Researcher: Which surface does this antibody Fv cover on its target, the glycine cleavage system H protein from Bacteroidota?

The target sequence is: MKYSKEHTWVTIEGDTATVGISHFAQQQLGDIVYVDVESVGTTLAQDAIFGTIEAIKTVSDLFMPIAGEVVAFNEELLQHPEKVNKHPYTEGWIIKIKPTQPQEYDLLLSEEEYNELYAQV

The starting design is: VH: EVQLVESGGGLVQPGGSLKLSCAASGFTFSDSSMNWVRQAPGKGLEWVARIRLKLYNYDTYYADSVKDRFTISRDDSKNTAYLQMNNLKTEDTAVYYCARLEYSFFSSTIYWGQGTLVTVSS VL: QTVVTQEPSLTVSPGGTVTLTCGSSTGAVGGGLLENWVQQKPGQAPRGLIGSTKHRESGTPARFSGSLLGGKAALTLSGVQPEDEAEYYCLLYYNSLWVFGGGTKLTVL

Predicted complex (target, then binder):
Amino acid sequence: MKYSKEHTWVTIEGDTATVGISHFAQQQLGDIVYVDVESVGTTLAQDAIFGTIEAIKTVSDLFMPIAGEVVAFNEELLQHPEKVNKHPYTEGWIIKIKPTQPQEYDLLLSEEEYNELYAQV
Amino acid sequence: EVQLVESGGGLVQPGGSLKLSCAASGFTFSDSSMNWVRQAPGKGLEWVARIRLKLYNYDTYYADSVKDRFTISRDDSKNTAYLQMNNLKTEDTAVYYCARLEYSFFSSTIYWGQGTLVTVSS
Amino acid sequence: QTVVTQEPSLTVSPGGTVTLTCGSSTGAVGGGLLENWVQQKPGQAPRGLIGSTKHRESGTPARFSGSLLGGKAALTLSGVQPEDEAEYYCLLYYNSLWVFGGGTKLTVL
Repeated sequence: MKYSKEHTWVTIEGDTATVGISHFAQQQLGDIVYVDVESVGTTLAQDAIFGTIEAIKTVSDLFMPIAGEVVAFNEELLQHPEKVNKHPYTEGWIIKIKPTQPQEYDLLLSEEEYNELYAQV
Repeated sequence: EVQLVESGGGLVQPGGSLKLSCAASGFTFSDSSMNWVRQAPGKGLEWVARIRLKLYNYDTYYADSVKDRFTISRDDSKNTAYLQMNNLKTEDTAVYYCARLEYSFFSSTIYWGQGTLVTVSS
Repeated sequence: QTVVTQEPSLTVSPGGTVTLTCGSSTGAVGGGLLENWVQQKPGQAPRGLIGSTKHRESGTPARFSGSLLGGKAALTLSGVQPEDEAEYYCLLYYNSLWVFGGGTKLTVL
């Protein structure tokens, strides 16, 4: 698992990668009330916006950790956005992508580096 | 208020040794990585060394120019980082800063000390 | 060995606009690298200005903005003041290392 500086995580299994937001990001946002992804079927560059996430206090953009084609949205989040708070690395996944520039993954922050930089609590 | 205060600089002959200290306050020192950065007279900033927190086994990283001569360490009970400098050379003459990088969710901050001068001269 | 490249010097008139750039020998900046900007005035310790590409540190005037421009990190000063005369360093973080650029000396005339 690797992390972007915009607080998205990514895991790669075969030709498919799964993307969500970090535990730190969901803590900072608070209770998630809506997740909007309309990018399914599009190819996006690293750091491009793939959707938005709405919490009670704020709205935040969601950024691609690596370039790829967005192939799925977690539709359970339409009725259960709190899964992002409760299980950000498992049931709270947001999109699946097919990476187009897989070398970008190797330059992302390791879990250890991300936690050292951001998640010191 | 975050404060970093370097000490231990001075005049030393080539081949000599010196130990710098960085006393920290205003944050949880044990939860932070610490860095040393130097600036030779009339030159730019040069990163020297990094030490990680206990959670990451106090792992250390060094610039090639100081590797095997300098040792970074820390004492979390004293909120202090150290730089042990051995086999000093004239090119090690610089102001030495300790620095701390802190990221928050929406921003990042580098905290700097005021520096301590090390002069390596016959 | 990674090299971080900055313009050695730039000149701007008071009230003018200037952009400083920061390039990496390893490729485009911003793809996964953390970029910070540091200011240093003569005889003073360095001071952080911008972290994580575009986020102003507390106390950084709004006339300073950070961005990505053509595969480089960029620091733009709009409405430059005489007190902005300083040396500006780019700092890149990756592979657990800090790499400083050579610095840009900004002269305000």

Modeller: It covers a patch where the target's N-terminal strands and loop meet helical segments, mixing acidic and hydrophobic side chains with a lysine. The heavy chain faces target Glu112, Glu116 and the helix around Phe24, while the light chain gathers around target Lys5. All structures here are predicted, and every binding outcome is computed from them rather than measured. Numbering runs sequentially along each chain.

Researcher: What does heavy S104F with light Y93S do?

Modeller: Heavy Ser104 grazes target Tyr118, and light Tyr93 rests against target Leu117. The pair is predicted to destabilize the complex relative to the start, which remains the running best. No reliable pose emerges. Crowding in heavy CDR3 or lost aromatic packing could be responsible.

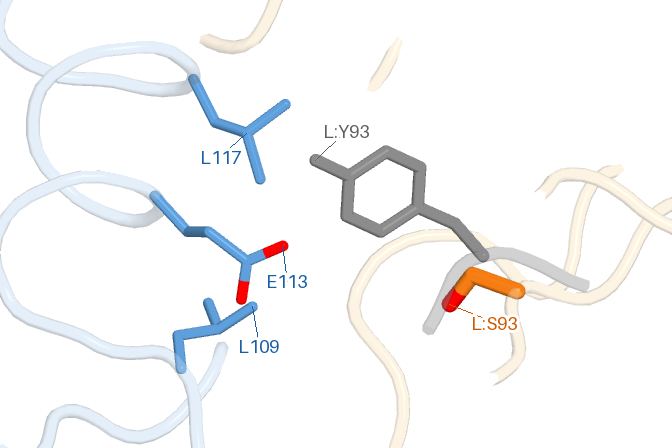
Light Y93S is overlaid on the earlier pose near target Leu109, Glu113 and Leu117, with the old side chain gray, the new orange and target residues blue. Dashes in these pictures mark polar contacts in a single prediction; the text follows the consensus of the predictions, so the two can differ.

Researcher: And light L33Y/L34Y/E57L?

Modeller: Light Leu33 makes a backbone hydrogen bond to target Lys5, light Leu34 lies against target Lys5 and Leu117, and light Glu57 has no consistent partner. Predicted binding is weaker than for the start. The new contacts are uncertain, but the tyrosines may be too bulky for the space around that lysine.

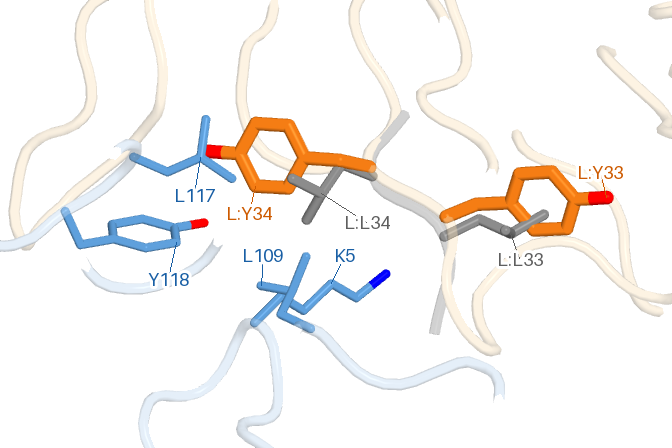
Light L33Y/L34Y is overlaid near target Lys5, Leu109, Leu117 and Tyr118.

Researcher: What about heavy R52I alone?

Modeller: Heavy Arg52 forms salt bridges with target Glu112 and Glu116. Replacing it is predicted to be damaging, and the antibody cannot be placed with confidence. Isoleucine cannot pair with carboxylates, so this single mutation suggests that the acidic helix needs a long, positively charged partner.

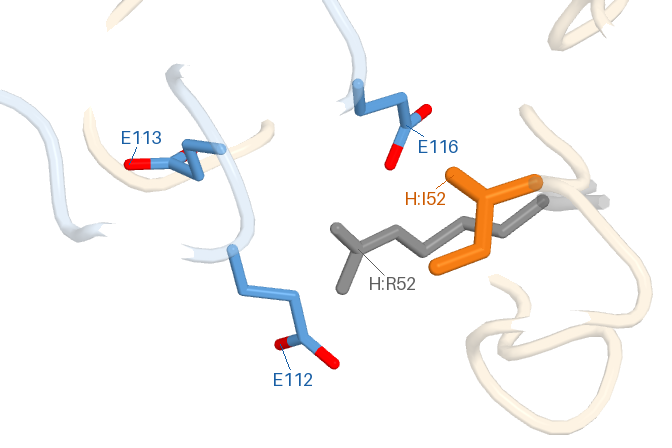
Heavy R52I is overlaid near target Glu112, Glu113 and Glu116.

Researcher: How does heavy S33G/F105H fare?

Modeller: Heavy Ser33 hydrogen-bonds to target Glu116. Heavy Phe105 nestles among target His7, Phe24, Ala25, Gln28 and Leu29, with a backbone hydrogen bond to that histidine. Predicted binding is weaker, with no dependable pose. A smaller, polar ring probably suits this largely hydrophobic site less well, though losing the serine hydroxyl may also matter.

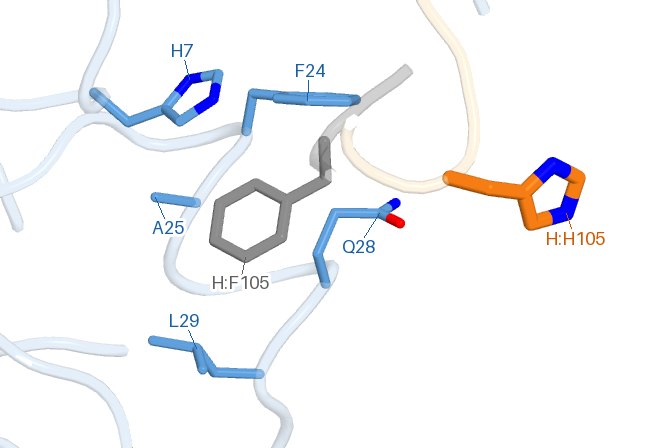
Heavy F105H is overlaid near target His7, Phe24, Ala25, Gln28 and Leu29.

Researcher: And heavy Y56E with light L34M/Y93F?

Modeller: Heavy Tyr56 lies along target Glu112 and Glu116. Light Leu34 touches target Lys5 and, like light Tyr93, target Leu117. The combination is predicted to destabilize the complex, and its contacts are unresolved. Repulsion between glutamates is plausible, but the milder light-chain mutations cannot be excluded.

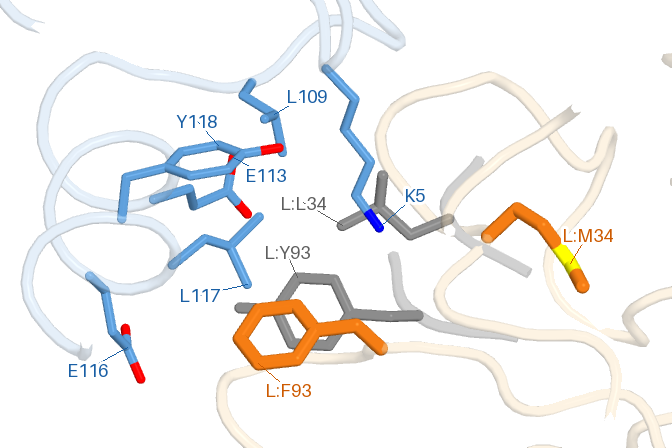
Light L34M/Y93F is shown with target Lys5, Leu109, Glu113 and Leu117.

Researcher: What happens with heavy Y56R/Y103R?

Modeller: Besides heavy Tyr56 on the glutamates, this replaces heavy Tyr103, which covers target Leu117 and Tyr118. It is predicted to be damaging, so the start is still the running best. No pose is trustworthy, but added positive charge seems a poor substitute for aromatic packing at one or both sites.

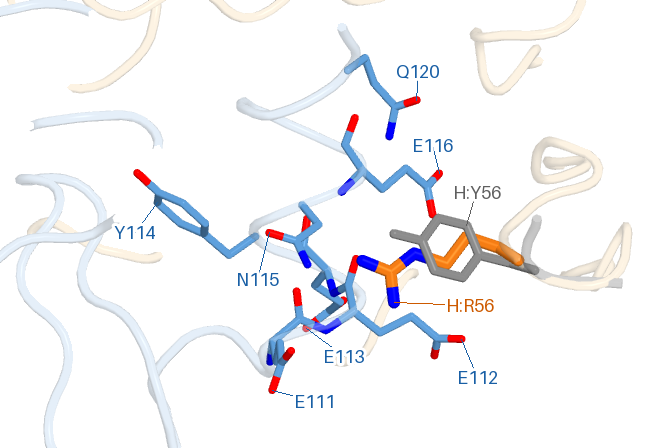
Heavy Y56R is overlaid near target Glu112, Asn115 and Glu116.

Researcher: What about heavy L101I/S104G with light K54R?

Modeller: Heavy Leu101 and light Lys54 have no regular target contact, and heavy Ser104 only brushes target Tyr118. Predicted binding is much stronger, making this the running best. Light Arg54 forms a salt bridge with target Glu6 and leans on target Phe63. Heavy Gly104 skims target His7 and Tyr118, heavy Ile101 stays unengaged, and light Gly31 loses its backbone hydrogen bond to target Gln46. Arginine's reach and glycine's flexibility may both help, but their effects are not separated.

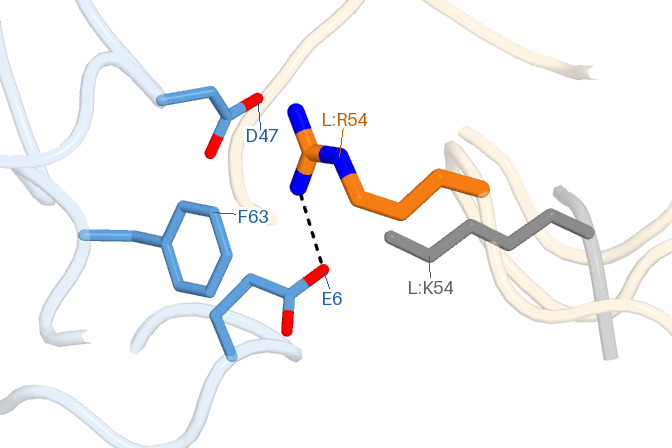
Light K54R is shown with target Glu6, Asp47 and Phe63.

Researcher: From there, what does heavy S33R with light G30A/Y93G do?

Modeller: Heavy Ser33 hydrogen-bonds to target Glu116, light Gly30 grazes target Gln46 and Asp47, and light Tyr93 now sits against target Leu109. The design is predicted to destabilize the complex severely and has no convincing pose. Removing the ring may leave a gap, while arginine may not fit where serine does.

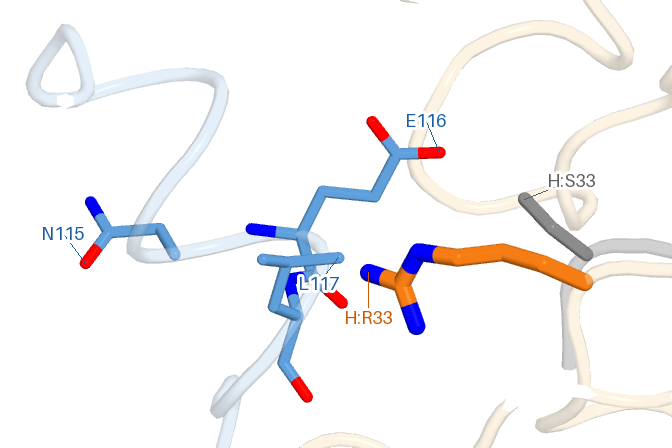
Heavy S33R is overlaid near target Asn115, Glu116 and Leu117.

Researcher: And heavy D31M with light Y93R?

Modeller: Heavy Asp31 only just reaches target Val121, while light Tyr93 contacts target Leu109. Predicted binding is far weaker, and the placement is uncertain. Every design replacing this tyrosine does worse, which suggests that it matters, although other mutations always accompany the change.

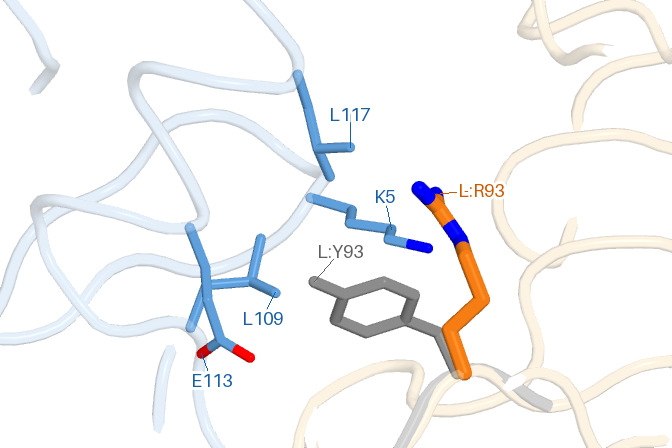
Light Y93R is overlaid near target Lys5, Leu109, Glu113 and Leu117.

Researcher: What does light G31Y do by itself?

Modeller: The backbone of light Gly31 hydrogen-bonds to target Asp47 and to the backbone of target Lys5. The mutation is predicted to be highly damaging. Yet the tyrosine touches target Ser4, Lys5, Glu6, Gln46 and Asp47, hydrogen-bonding to the acidic ones. Those contacts do not explain the result. Perhaps only glycine lets the loop make its close backbone pairing.

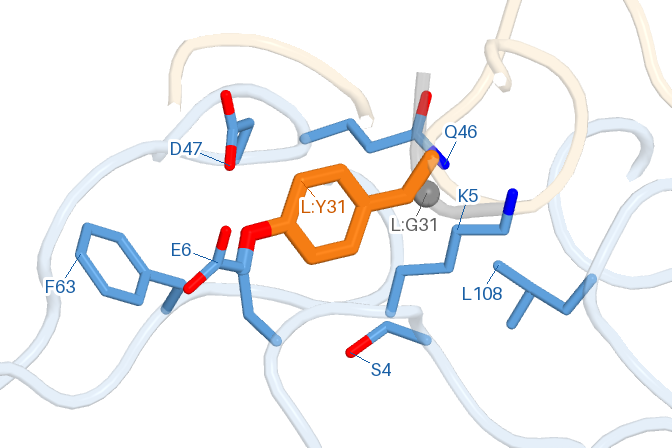
Light G31Y is shown with target Ser4, Lys5, Glu6, Gln46 and Asp47.

Researcher: And light S52T?

Modeller: Light Ser52 makes glancing contact with target Lys5. The mutation is predicted to be advantageous and joins the running best. The threonine has no persistent target contact in this design, so the interface offers no clear explanation. Its branched side chain might steady the loop.

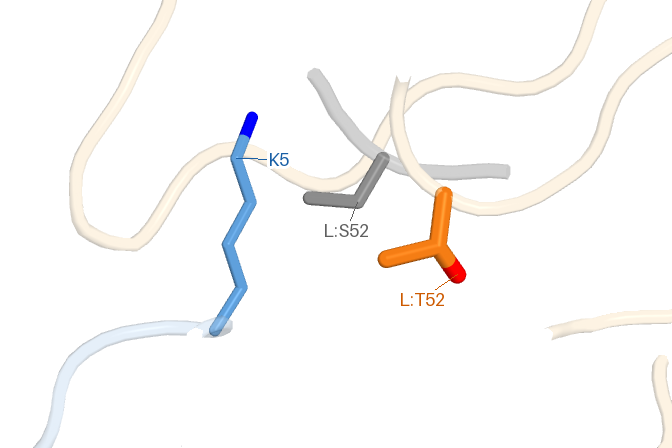
Light S52T is shown with target Lys5.

Researcher: How about heavy S33R with just light G30A?

Modeller: Here heavy Ser33 only brushes target Glu116, as light Gly30 does target Gln46. Predicted binding is much weaker, even with light Tyr93 intact. The antibody shifts, heavy Arg33 forms a salt bridge with target Asp61, and light Gly31 loses its backbone pairing with target Lys5. The new bridge apparently cannot compensate for the displacement, which either mutation could cause.

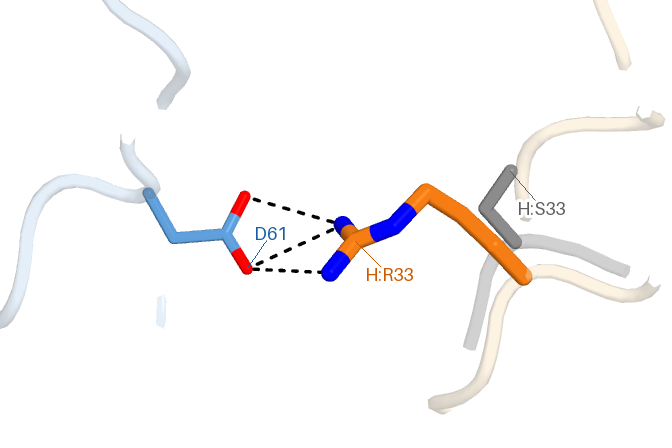
Heavy S33R is shown with target Asp61, the old binder overlaid on the new pose.

Researcher: What about heavy Y103A with light L33F?

Modeller: Heavy Tyr103 covers target Leu117 and Tyr118, and light Leu33 skims target Lys5 and Leu107. The pair is predicted to destabilize the complex greatly. Heavy Ala103 keeps the same partners, light Phe33 makes a backbone hydrogen bond to target Lys5, and heavy Leu53 comes to rest on target Glu116. Alanine probably buries much less hydrophobic surface, though the phenylalanine may share responsibility.

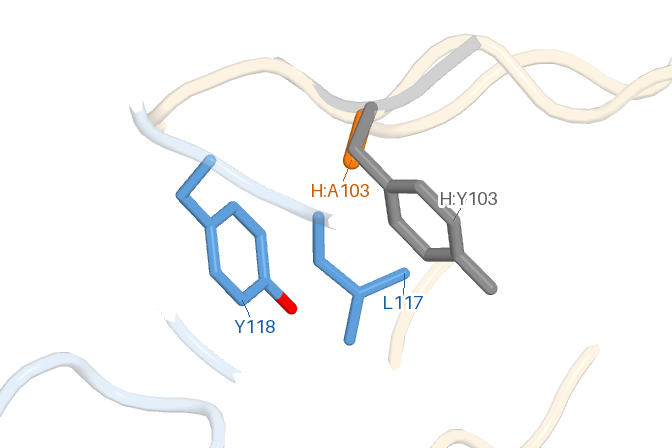
Heavy Y103A is shown with target Leu117 and Tyr118.

Researcher: And heavy L55V/F106L?

Modeller: Neither heavy Leu55 nor heavy Phe106 consistently touches the target. The mutations are predicted to stabilize the complex, and both are carried forward. Heavy Leu106 settles against target Glu6 and His7, heavy Val55 remains unengaged, and light Arg54 loses its salt bridge to target Glu6. Leucine may fit here more easily than a rigid ring, although its contribution is not isolated.

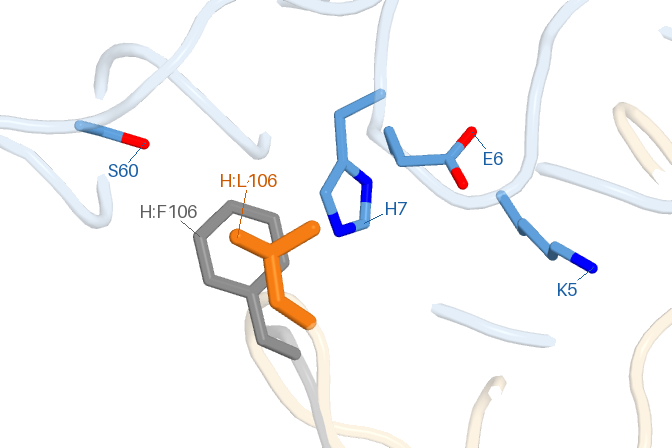
Heavy F106L is shown with target Lys5, Glu6, His7 and Ser60.

Researcher: How does heavy L53N with light S96R fare?

Modeller: Heavy Leu53 has no stable partner in the running best, while light Ser96 hydrogen-bonds to target Glu113 through both backbone and side chain. Predicted binding is stronger, so this becomes the running best. Light Arg96 keeps the backbone bond, lies along that glutamate and adds a salt bridge to target Glu112. Charge pairing is a likely reason, though heavy Asn53, without a lasting contact, could help indirectly.

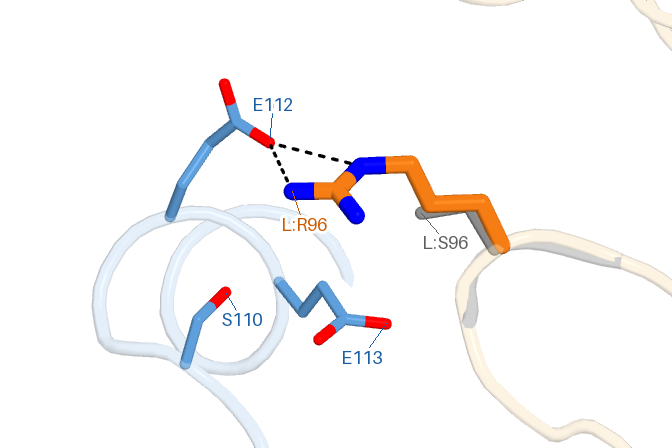
Light S96R is shown with target Ser110, Glu112 and Glu113.

Researcher: What does light G32L/E35R do?

Modeller: Light Gly32 grazes target Leu107, Leu108 and Leu109, and light Glu35 forms a salt bridge with target Lys5. The design is predicted to be very damaging and is set aside. With no reliable pose, I can only infer that arginine repels the lysine, that leucine crowds the loop, or both.

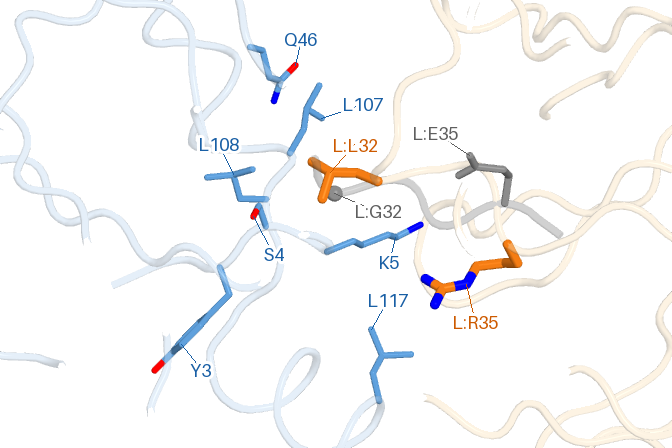
Light G32L/E35R is shown with target Lys5, Leu107, Leu108 and Leu117.

Researcher: Which design is best overall?

Modeller: The one carrying heavy L53N/L55V/L101I/S104G/F106L and light S52T/K54R/S96R. Its predicted binding is far stronger than the start's, and its interface is modelled with confidence.

Its sequence is: VH: EVQLVESGGGLVQPGGSLKLSCAASGFTFSDSSMNWVRQAPGKGLEWVARIRNKVYNYDTYYADSVKDRFTISRDDSKNTAYLQMNNLKTEDTAVYYCARIEYGFLSSTIYWGQGTLVTVSS VL: QTVVTQEPSLTVSPGGTVTLTCGSSTGAVGGGLLENWVQQKPGQAPRGLIGTTRHRESGTPARFSGSLLGGKAALTLSGVQPEDEAEYYCLLYYNRLWVFGGGTKLTVL

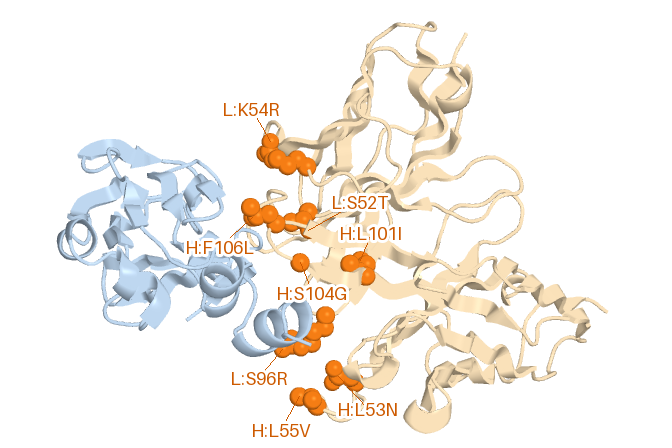
The whole final complex shows the target in pale blue and the binder in pale orange, with side chains that differ from the start as orange spheres.

Researcher: So what does this target want from a binder?

Modeller: The predictions favor positive charge facing target Glu112 and Glu116, supplied by heavy Arg50, heavy Arg52 and light Arg96, with the ring of heavy Tyr56 alongside. They favor aromatics on the hydrophobic patches: heavy Phe105 by target Phe24 and Leu29, and heavy Tyr103 and light Tyr93 on target Leu117. Heavy Leu106 adds aliphatic packing at target Glu6 and His7.

Around target Lys5, they favor the negative charge of light Glu35, packing from light Leu34 and Thr52, which touches it in the best design, and backbone hydrogen bonds from light Gly30 and Gly31.

The clearest things to avoid are replacing heavy Arg52 with a hydrophobic residue and putting a bulky one at light Gly31. Less certainly, because the mutations come in groups, the predictions favor keeping heavy positions 33 and 104 small, retaining the contacting aromatics, and avoiding a charge reversal beside target Lys5.